The target is di-N-acetylchitobiase from an amniote, a lysosomal enzyme that helps break down the sugar chains of glycoproteins. The binder is a nanobody of 126 residues. All structures and binding effects here are computed predictions, not measurements.

Target sequence: MDGINIDIEQRVKKRSAKYYALTALVKETTEAFHKEIPGSQVTFDVAWSPECIDHRCYNYSAIASSCDFLFVMSYDEQNQMWPYCVAAANAPYKQTIAGYDNYIRMGINPKKLVMGVPWYGYDYTCLRLSEAHVCSLAKIPFPCPKAPALQVPYRTIMNRENSSLSGILWNEEYKSPYLEYQDSNGSFHQLWFDNPKSISLKAAYVKERGLRGIGMWNADCLDYSGGSVSQEQTEAMWEALRPK

Starting nanobody: DVQLVESGGGLVQAGGSLRLSCAASGFSFSDHYMYWGRQAPGKGREWVSGISPLVSVIAYASSVKGRFTISRDNAKNTLYLQMNNLKPEDTALYYCVKEVDGDDDDYDDNNPEFYWGQGTQVTVSS

Predicted starting complex, target first:
């Protein structure tokens, strides 16, 4: 690919010097690349919502106008928004969709937006795991220290399914899969992730809403070893990116 | 300086309702996530609800979901909590809460800090 992807994730106050400088950087980079390399693409990674995620109060409309398209990082949504100590979905469907509706409502063309889905999940060690599938991470649920949850690639999650207590469970509110297991120390874990089912729902939204496309973070999270089971799992994840 | 001033607390019978308000100043209210927290006597702080700047993402603690409604008026820099069907276990000091703004150089993202208001007392009698 001829071009560059800009991934700046620092805190920026609205109407600060950094607020204007970031937009100018994107614009100048895009102009330089288009001039020097006709047909080049300049892209920018944005938070899952324009709502100042992690205090990133960027001028998203101006940035979108100043580059070829935005890659929307529709993951890490539990860890970036709510400081409470309960395990939950990495990319819950309704919350993810609301982020795109917010970008579009501020005037960004849907064809400027690429949905980034996670090919990884988060493994939470539960202080307590209830019969209602609530994984408490600490005795005091607010404020919760940012997170001891571990990122785990999809290939690792699929290997863990065989030894899980539950098999793959589905949360209808979040439209997201999870599983539960007990480690060798006796601690219960709740592992939230995305799979072909949850990703297929998101791909359908991308088509229905007329977004530019869908991508993933990242290809290293799948199993390419070539066994028949691993190949079926990997192909299903790639196929889920195709709408319908 | 950040100021968060809660009001609207009081004594109410079980099953009753109260509406809390939080007047915010010293920061760009419409650009920030806002929260309600509470602390019952002899207990730790508890998260109650949160709301995003554009009112498209709202969350509640399971203990209050279906009974409490968080809202905001960005034109008035005011956060609200409508509390219905109150129970004795809702008795607590209720706080308006905002995460501290920090530059990347000085802020520890792994240990977020919060501004808390003075609180408004809610007492639910049986």
């Amino acid at each position: 690919m001829d071009g560059i992807n800009i991934d700046i994730e620092q805190r920026v106050k609205k109407r600060s010097a950094k607020y204007y400088a970031l937009t100018a950087l994107v614009k100048e980079t895009t102009e330089a690349f288009h001039k020097e390399i006709p047909g080049s693409q300049v892209t920018f990674d944005v938070a899952w919502s324009p709502e100042c995620i992690d205090h990133r109060c960027y001028n998203y409309s101006a940035i979108a106008s100043s580059c070829d398209f935005l890659f929307v990082m529709s993951y890490d949504e539990q860890n970036q928004m709510w400081p409470y100590c309960v395990a939950a979905a990495n990319a819950p469907y309704k919350q993810t969709i609301a982020g795109y509706d917010n970008y579009i409502r501020m005037g960004i063309n849907p064809k400027k937006l690429v949905m980034g889905v996670p090919w990884y999940g988060y493994d939470y060690t539960c202080l307590r795991l209830s019969e209602a599938h609530v994984c408490s991470l600490a005795k005091i649920p607010f404020p919760c220290p940012k997170a001891p949850a571990l990122q785990v690639p999809y290939r690792t999650i699929m290997n863990r399914e065989n030894s899980s207590l539950s098999g793959i469970l589905w949360n209808e509110e979040y439209k997201s899969p999870y599983l539960e297991y007990q480690d060798s120390n006796g601690s219960f874990h709740q592992l939230w992730f995305d799979n072909p089912k949850s990703i297929s729902l998101k791909a359908a939204y991308v088509k229905e809403r007329g977004l530019r496309g869908i991508g993933m973070w990242n290809a290293d999270c799948l199993d390419y070893s070539g066994g028949s089971v691993s190949q079926e799992q990997t192909e299903a994840m790639w196929e889920a990116l195709r709408p319908k | 300086d950040v100021q968060l001033v809660e009001s609207g607390g009081g004594l109410v019978q079980a099953g009753g309702s109260l509406r809390l308000s939080c007047a915010a100043s010293g920061f760009s209210f419409s650009d920030h996530y806002m929260y309600w927290g509470r602390q019952a006597p002899g207990k730790g702080r508890e998260w109650v609800s949160g709301i995003s700047p554009l009112v498209s993402v709202i969350a509640y603690a399971s203990s209050v979901k279906g009974r409490f409604t968080i809202s905001r008026d960005n034109a008035k820099n005011t956060l609200y909590l409508q509390m219905n069907n109150l129970k004795p276990e809702d008795t607590a000091l209720y706080y308006c809460v905002k995460e501290v703004d920090g530059d990347d150089d000085d802020y520890d993202d792994n240990n977020p800090e919060f501004y808390w208001g003075q609180g408004t007392q809610v007492t639910v009698s049986s």

The site on the target is mostly loops. It includes a hydrophobic stretch, M81, W82, P83 and Y84, with more nonpolar surface at F142 and P143. The acidic E51, the basic R11, K13 and K14, and the helical residues Q95 and N102 supply polar groups. Numbering runs sequentially along each chain, with no antibody scheme. Each mutant is compared with the baseline, the best design so far, and every substitution is in the nanobody.

Is binding to the target preserved, improved, or reduced following V55G?

Result: Improved, by prediction. This CDR2 position only grazes the target's E51, whether it holds valine or glycine. The changes come elsewhere: the binder's Y33 gains a hydrogen bond to the backbone of E51, and its A61 and S62 engage the target's Y84, while its L54 loses contact with the target's N102. Glycine allows backbone angles that valine resists, so the loop may settle more comfortably. V55G joins the baseline.

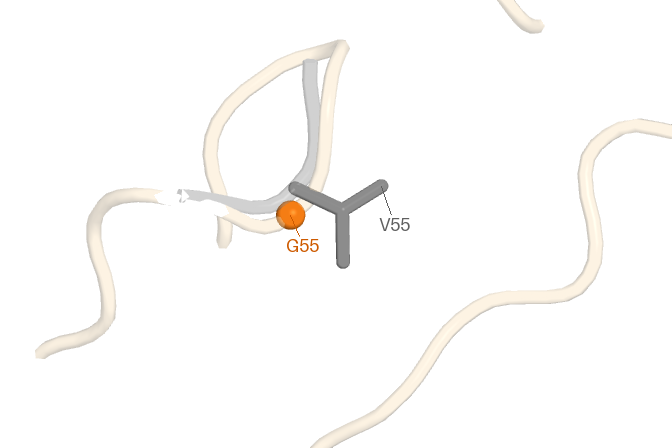
V55G, with no target residue near enough to draw; in the close-ups the old side chain is gray, the new one orange and target residues blue. These views use one predicted model apiece and draw its polar contacts as dashes; the text goes by what most predictions agree on, which may be fewer bonds.

What is N110D likely to do to binding?

Result: Likely nothing. This CDR3 residue forms a hydrogen bond with the target's K146, backbone to backbone, which aspartate makes just as asparagine does. The new charge finds no salt bridge, and the binder's S62 loses its bond to the target's Y84 at no apparent cost. The baseline stays.

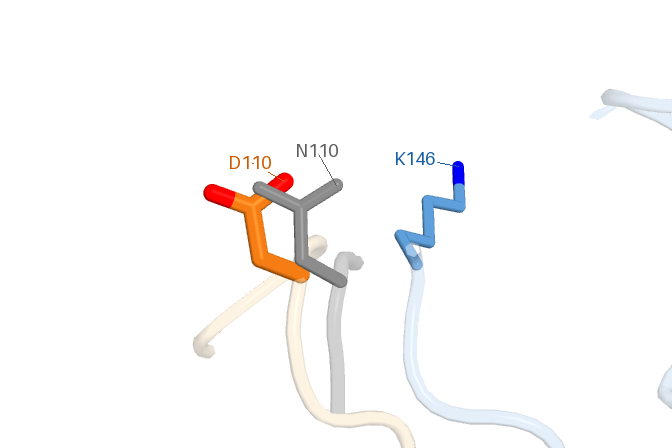
N110D beside the target's K146.

If the baseline acquires Y35R+P53K, which direction would binding move?

Result: Sharply downward, most likely. In the baseline, Y35 of CDR1 rests against the target's W82 and P83, and P53 of CDR2 against its E51. The mutant cannot be placed reliably on the target, so there are no new contacts to read. Arginine may suit that nonpolar surface poorly, and losing proline may loosen CDR2, but the effects cannot be separated. Neither is kept.

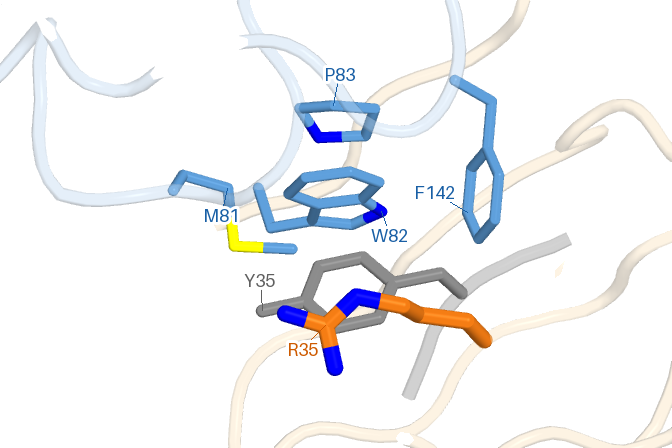
Y35R with the target's M81, W82, P83 and F142.

Is V57S+D105E deleterious to binding of the target?

Result: No, it is predicted to be neutral. V57 in CDR2 touches the target's W48, M81, W82 and Q95, and serine retains only W82. In CDR3, D105 has a salt bridge to the target's K18, whereas glutamate finds no lasting partner. The contacts do not explain the flat outcome, though it suggests that those lost are dispensable. The baseline is unchanged.

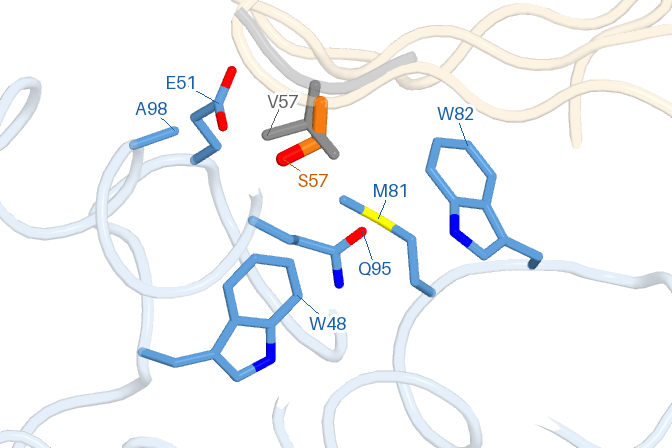
V57S among target residues including W48, M81, W82 and Q95.

Evaluate D109T: better binder, worse binder, or equivalent?

Result: Equivalent, as modelled. D109 in CDR3 forms a salt bridge with the target's R11. Threonine gives up the charge pairing but still lies against the arginine, and the binder's Y33 picks up the target's W82. Salt bridges near solvent often yield little, because water serves both partners almost as well, and that may apply here. D109 stays.

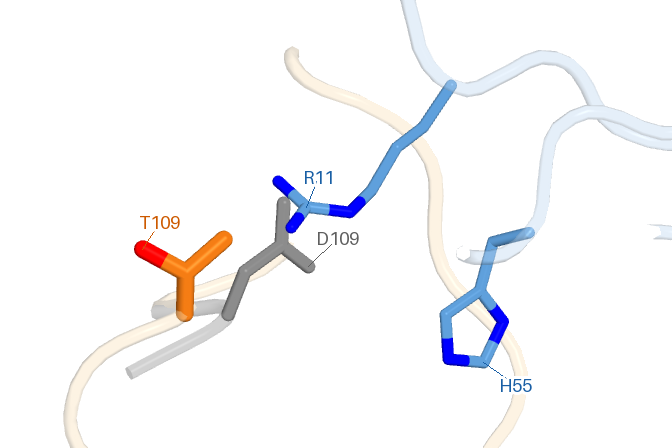
D109T near the target's R11 and H55.

Does the Y33P+N110D variant still hold onto the target as well as before?

Result: Yes, and it is predicted to hold far better. Y33 in CDR1 touches the target's E51 and M81 and hydrogen bonds to the E51 backbone; proline keeps only the M81 contact. D110 preserves the backbone bond to the target's K146. Nearby, the binder's Y35 gains a hydrogen bond to the M81 backbone and its S52 comes against M81, although its W47 and V57 give up some packing.

Since N110D alone is neutral on this same baseline, Y33P probably drives the gain. A compact, rigid ring in place of a bulky one may let its neighbours close around M81. Both substitutions enter the baseline.

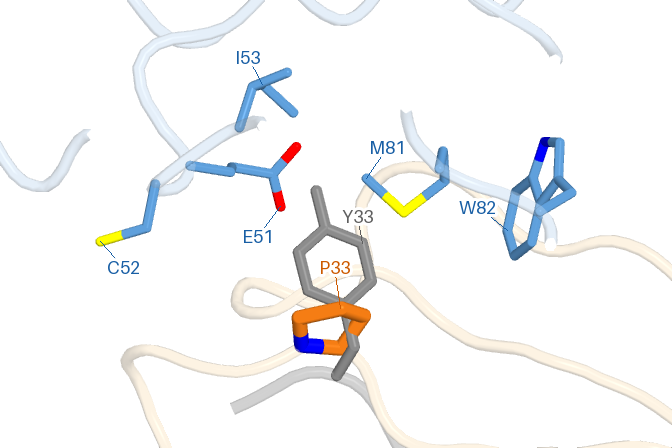
Y33P with target residues including E51, M81 and W82.

Is binding preserved, improved, or reduced following I51T+S52N?

Result: Reduced, according to the prediction. Both positions are in CDR2. The binder's residue 51 stays at the fringe of the interface, as isoleucine or threonine. Asparagine at 52 keeps serine's hydrogen bond to the target's E51 and its contact with M81. However, the binder's S56 loses its bond to E51, L54 its packing there, and P33 its contact with M81. The larger asparagine may crowd them, although this pair cannot assign blame. Neither is carried forward.

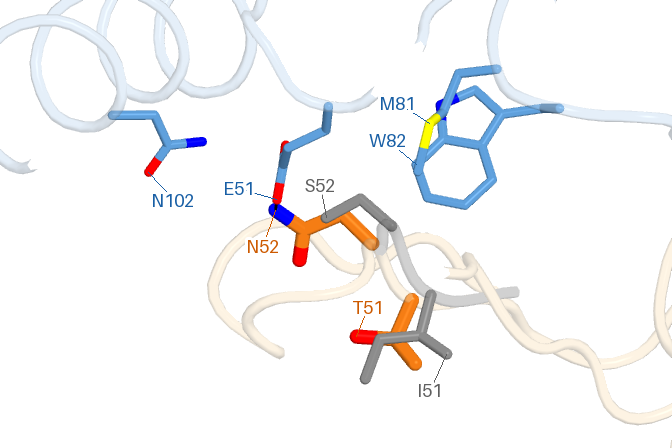
I51T+S52N with the target's E51, M81, W82 and N102.

What is S56L+D101I likely to do to binding?

Result: Likely diminish it. S56 in CDR2 hydrogen bonds to the target's E51 and N102, while leucine, lacking a hydroxyl, merely leans on N102. In CDR3, isoleucine at 101 meets the target's H55 more fully than aspartate does, and the binder's D104 gains a salt bridge to the target's K18. The lost hydrogen bonds plausibly outweigh these gains, though neither substitution is tested alone. The baseline stands.

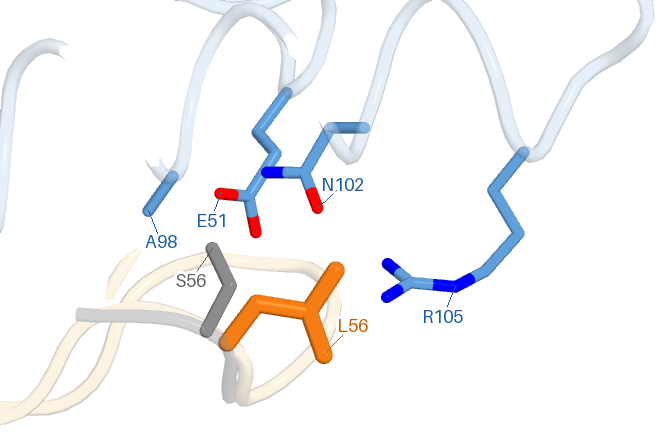
S56L near the target's E51, A98, N102 and R105.

Suppose the baseline acquires D31A: which way would binding move?

Result: Downward, most likely. D31 in CDR1 forms a salt bridge with the target's K14 and sits against both K14 and C52. Alanine, short and uncharged, only brushes C52. With no other contact changing, the loss probably reflects this charge pair and the packing around it. D31 stays.

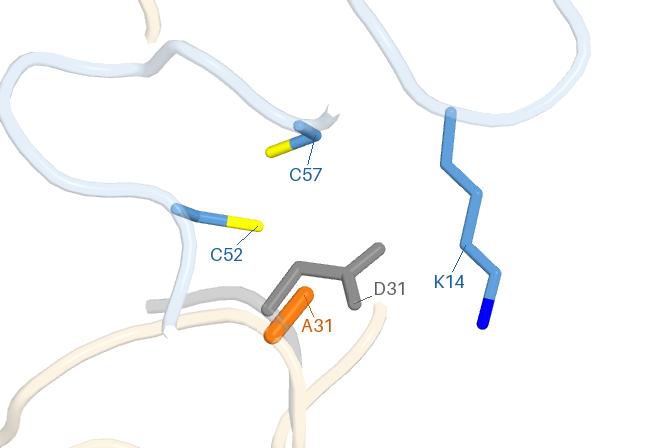
D31A with the target's K14, C52 and C57.

Is S52R+A59V deleterious to binding?

Result: Yes, severely so in the prediction. Arginine at 52 might seem a natural partner for the target's E51, but it loses serine's hydrogen bond and forms no salt bridge, simply lying against the target's E51, I53 and M81. Also in CDR2, valine at 59 loses alanine's contact with the target's W82. The nanobody shifts on the site: its Y35 loses W82 and the bond to the M81 backbone, and its W47 leaves the target's Y84. Extra bulk at either position could be responsible. Both are discarded.

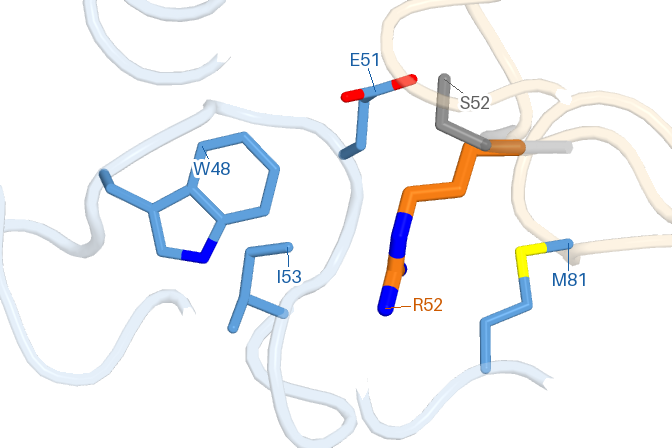
S52R with the target's W48, E51, I53 and M81.

Evaluate D101E+F114Y: better, worse, or equivalent?

Result: Equivalent, by computation. Both are conservative changes in CDR3. Glutamate at 101, like aspartate, only skims the target's K13 and H55. Tyrosine at 114 keeps phenylalanine's contact with the target's P143 and trades P83 for F142, so an aromatic ring still covers nonpolar surface. Elsewhere the binder's G102 loses a backbone hydrogen bond to the target's R11, and its A61 gains contact with the target's Y84. The baseline remains.

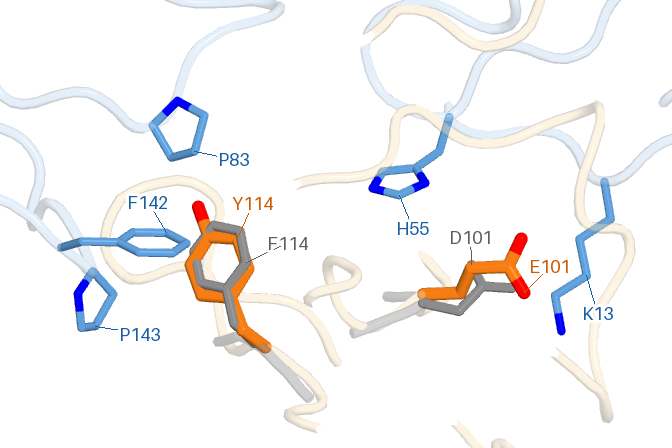
D101E+F114Y with the target's K13, H55, P83, F142 and P143.

Does the Y35T variant hold onto the target as well as before?

Result: No, it is expected to hold less well. Tyrosine lies against the target's W82 and P83 and hydrogen bonds to the M81 backbone. Threonine also has a hydroxyl, but is presumably too short for either job, and touches only the target's F142. The binder's W47 and V57 regain some packing, apparently not enough to compensate. Y35 is retained.

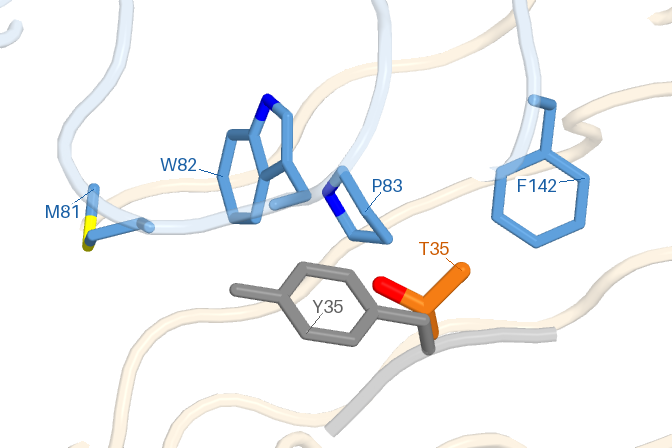
Y35T with the target's M81, W82, P83 and F142.

Is binding preserved, improved, or reduced following V57L+D101E?

Result: Reduced, as modelled. Leucine keeps valine's contacts with the target's W82 and Q95 and adds W48, while glutamate at 101 now rests on the target's K13. Yet the binder's S52 loses the target's M81, and its G102 again loses the bond to R11. D101E is tolerated alongside F114Y, so suspicion falls on the bulkier leucine, without proof. Neither is adopted.

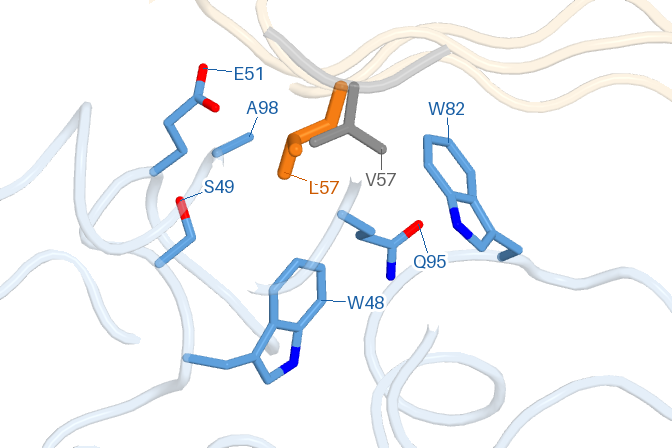
V57L among target residues including W48, W82 and Q95.

What is S52N on its own likely to do to binding?

Result: Likely diminish it greatly. Asparagine still hydrogen bonds to the target's E51, but loses serine's contact with M81, and the binder's S56 loses its bonds to both E51 and N102 of the target. A new backbone bond from the binder's G102 to the target's H55 does not make up for it. Together with the other mutants at 52, this suggests a space that fits serine and little more. The predicted loss is milder when I51T is present, perhaps because S56 then keeps its bond to N102. S52 stays.

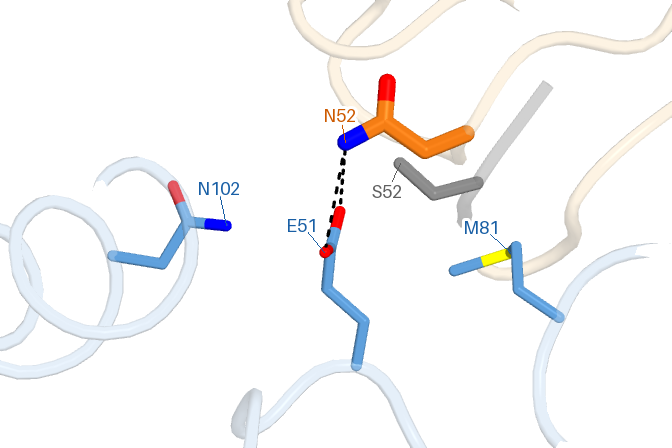
S52N with the target's E51, M81 and N102.

If the baseline acquires H32N, which direction would binding move?

Result: Probably nowhere; it stays flat. Although this CDR1 position lies between the binder's D31 and P33, both at the interface, neither histidine nor asparagine makes a persistent contact with the target. The baseline keeps H32.

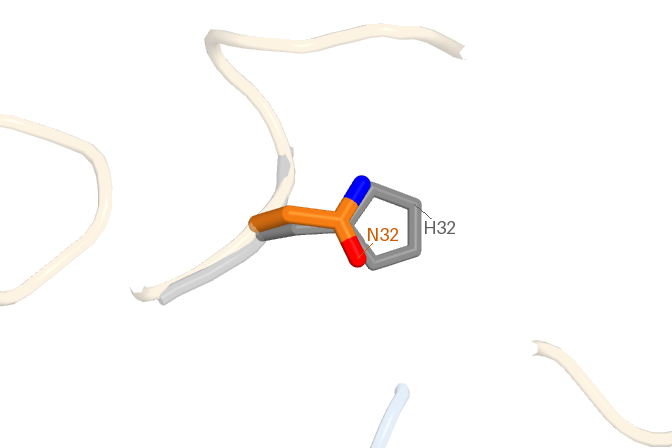
H32N, with no target residue near enough to draw.

Is P33E deleterious to binding of the target?

Result: Yes, it is predicted to be deleterious. Glutamate still touches the target's M81, and the binder's V57 regains the target's W48, but its S52 loses M81. That S52 contact is also absent with tyrosine at 33, which suggests that longer side chains keep CDR2 from closing in. A charge beside methionine may add to the cost. P33 is kept.

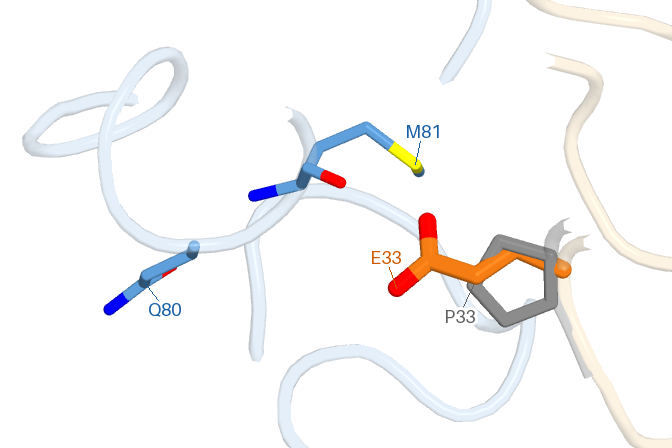
P33E beside the target's Q80 and M81.

The best design overall is therefore V55G+Y33P+N110D. It is predicted to bind far better than the starting nanobody, and its interface is modelled with confidence.

Final nanobody: DVQLVESGGGLVQAGGSLRLSCAASGFSFSDHPMYWGRQAPGKGREWVSGISPLGSVIAYASSVKGRFTISRDNAKNTLYLQMNNLKPEDTALYYCVKEVDGDDDDYDDDNPEFYWGQGTQVTVSS

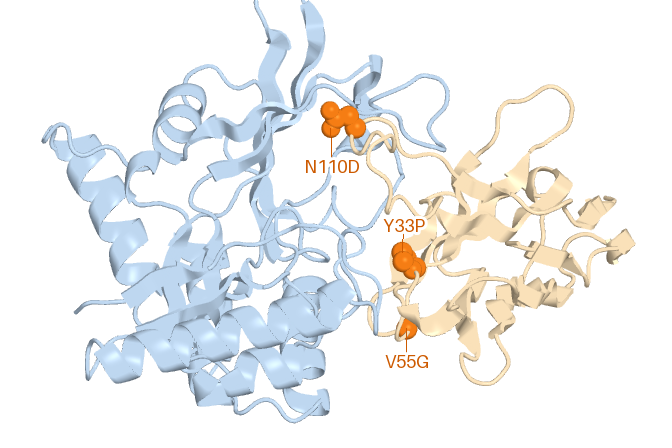
The final complex, with the target pale blue, the binder pale orange and the side chains that differ from the start as orange spheres.

What, then, does this target want from a binder? The predictions favor a close fit around its M81 to P83 stretch and its E51. On the binder, that means a compact proline at 33, a tyrosine at 35 to cover W82 and P83 and reach the M81 backbone, and serines at 52 and, less certainly, 56 to hydrogen bond with E51. Glycine is favored at 55, and aspartate at 31 to pair with the target's K14. The binder's aromatic W47, F114 and W116 cover the target's Y84, F142 and P143, though their importance is largely untested. Binder positions 32, 109 and 110 tolerate the substitutions tried.

The predictions argue against enlarging residue 52, shortening 35, removing the acid at 31 or placing glutamate at 33. Added bulk at 56, 57 and 59 is also suspect, though seen only in paired substitutions. An extra contact appears to be worth little here if it disturbs the arrangement around the target's E51 and M81.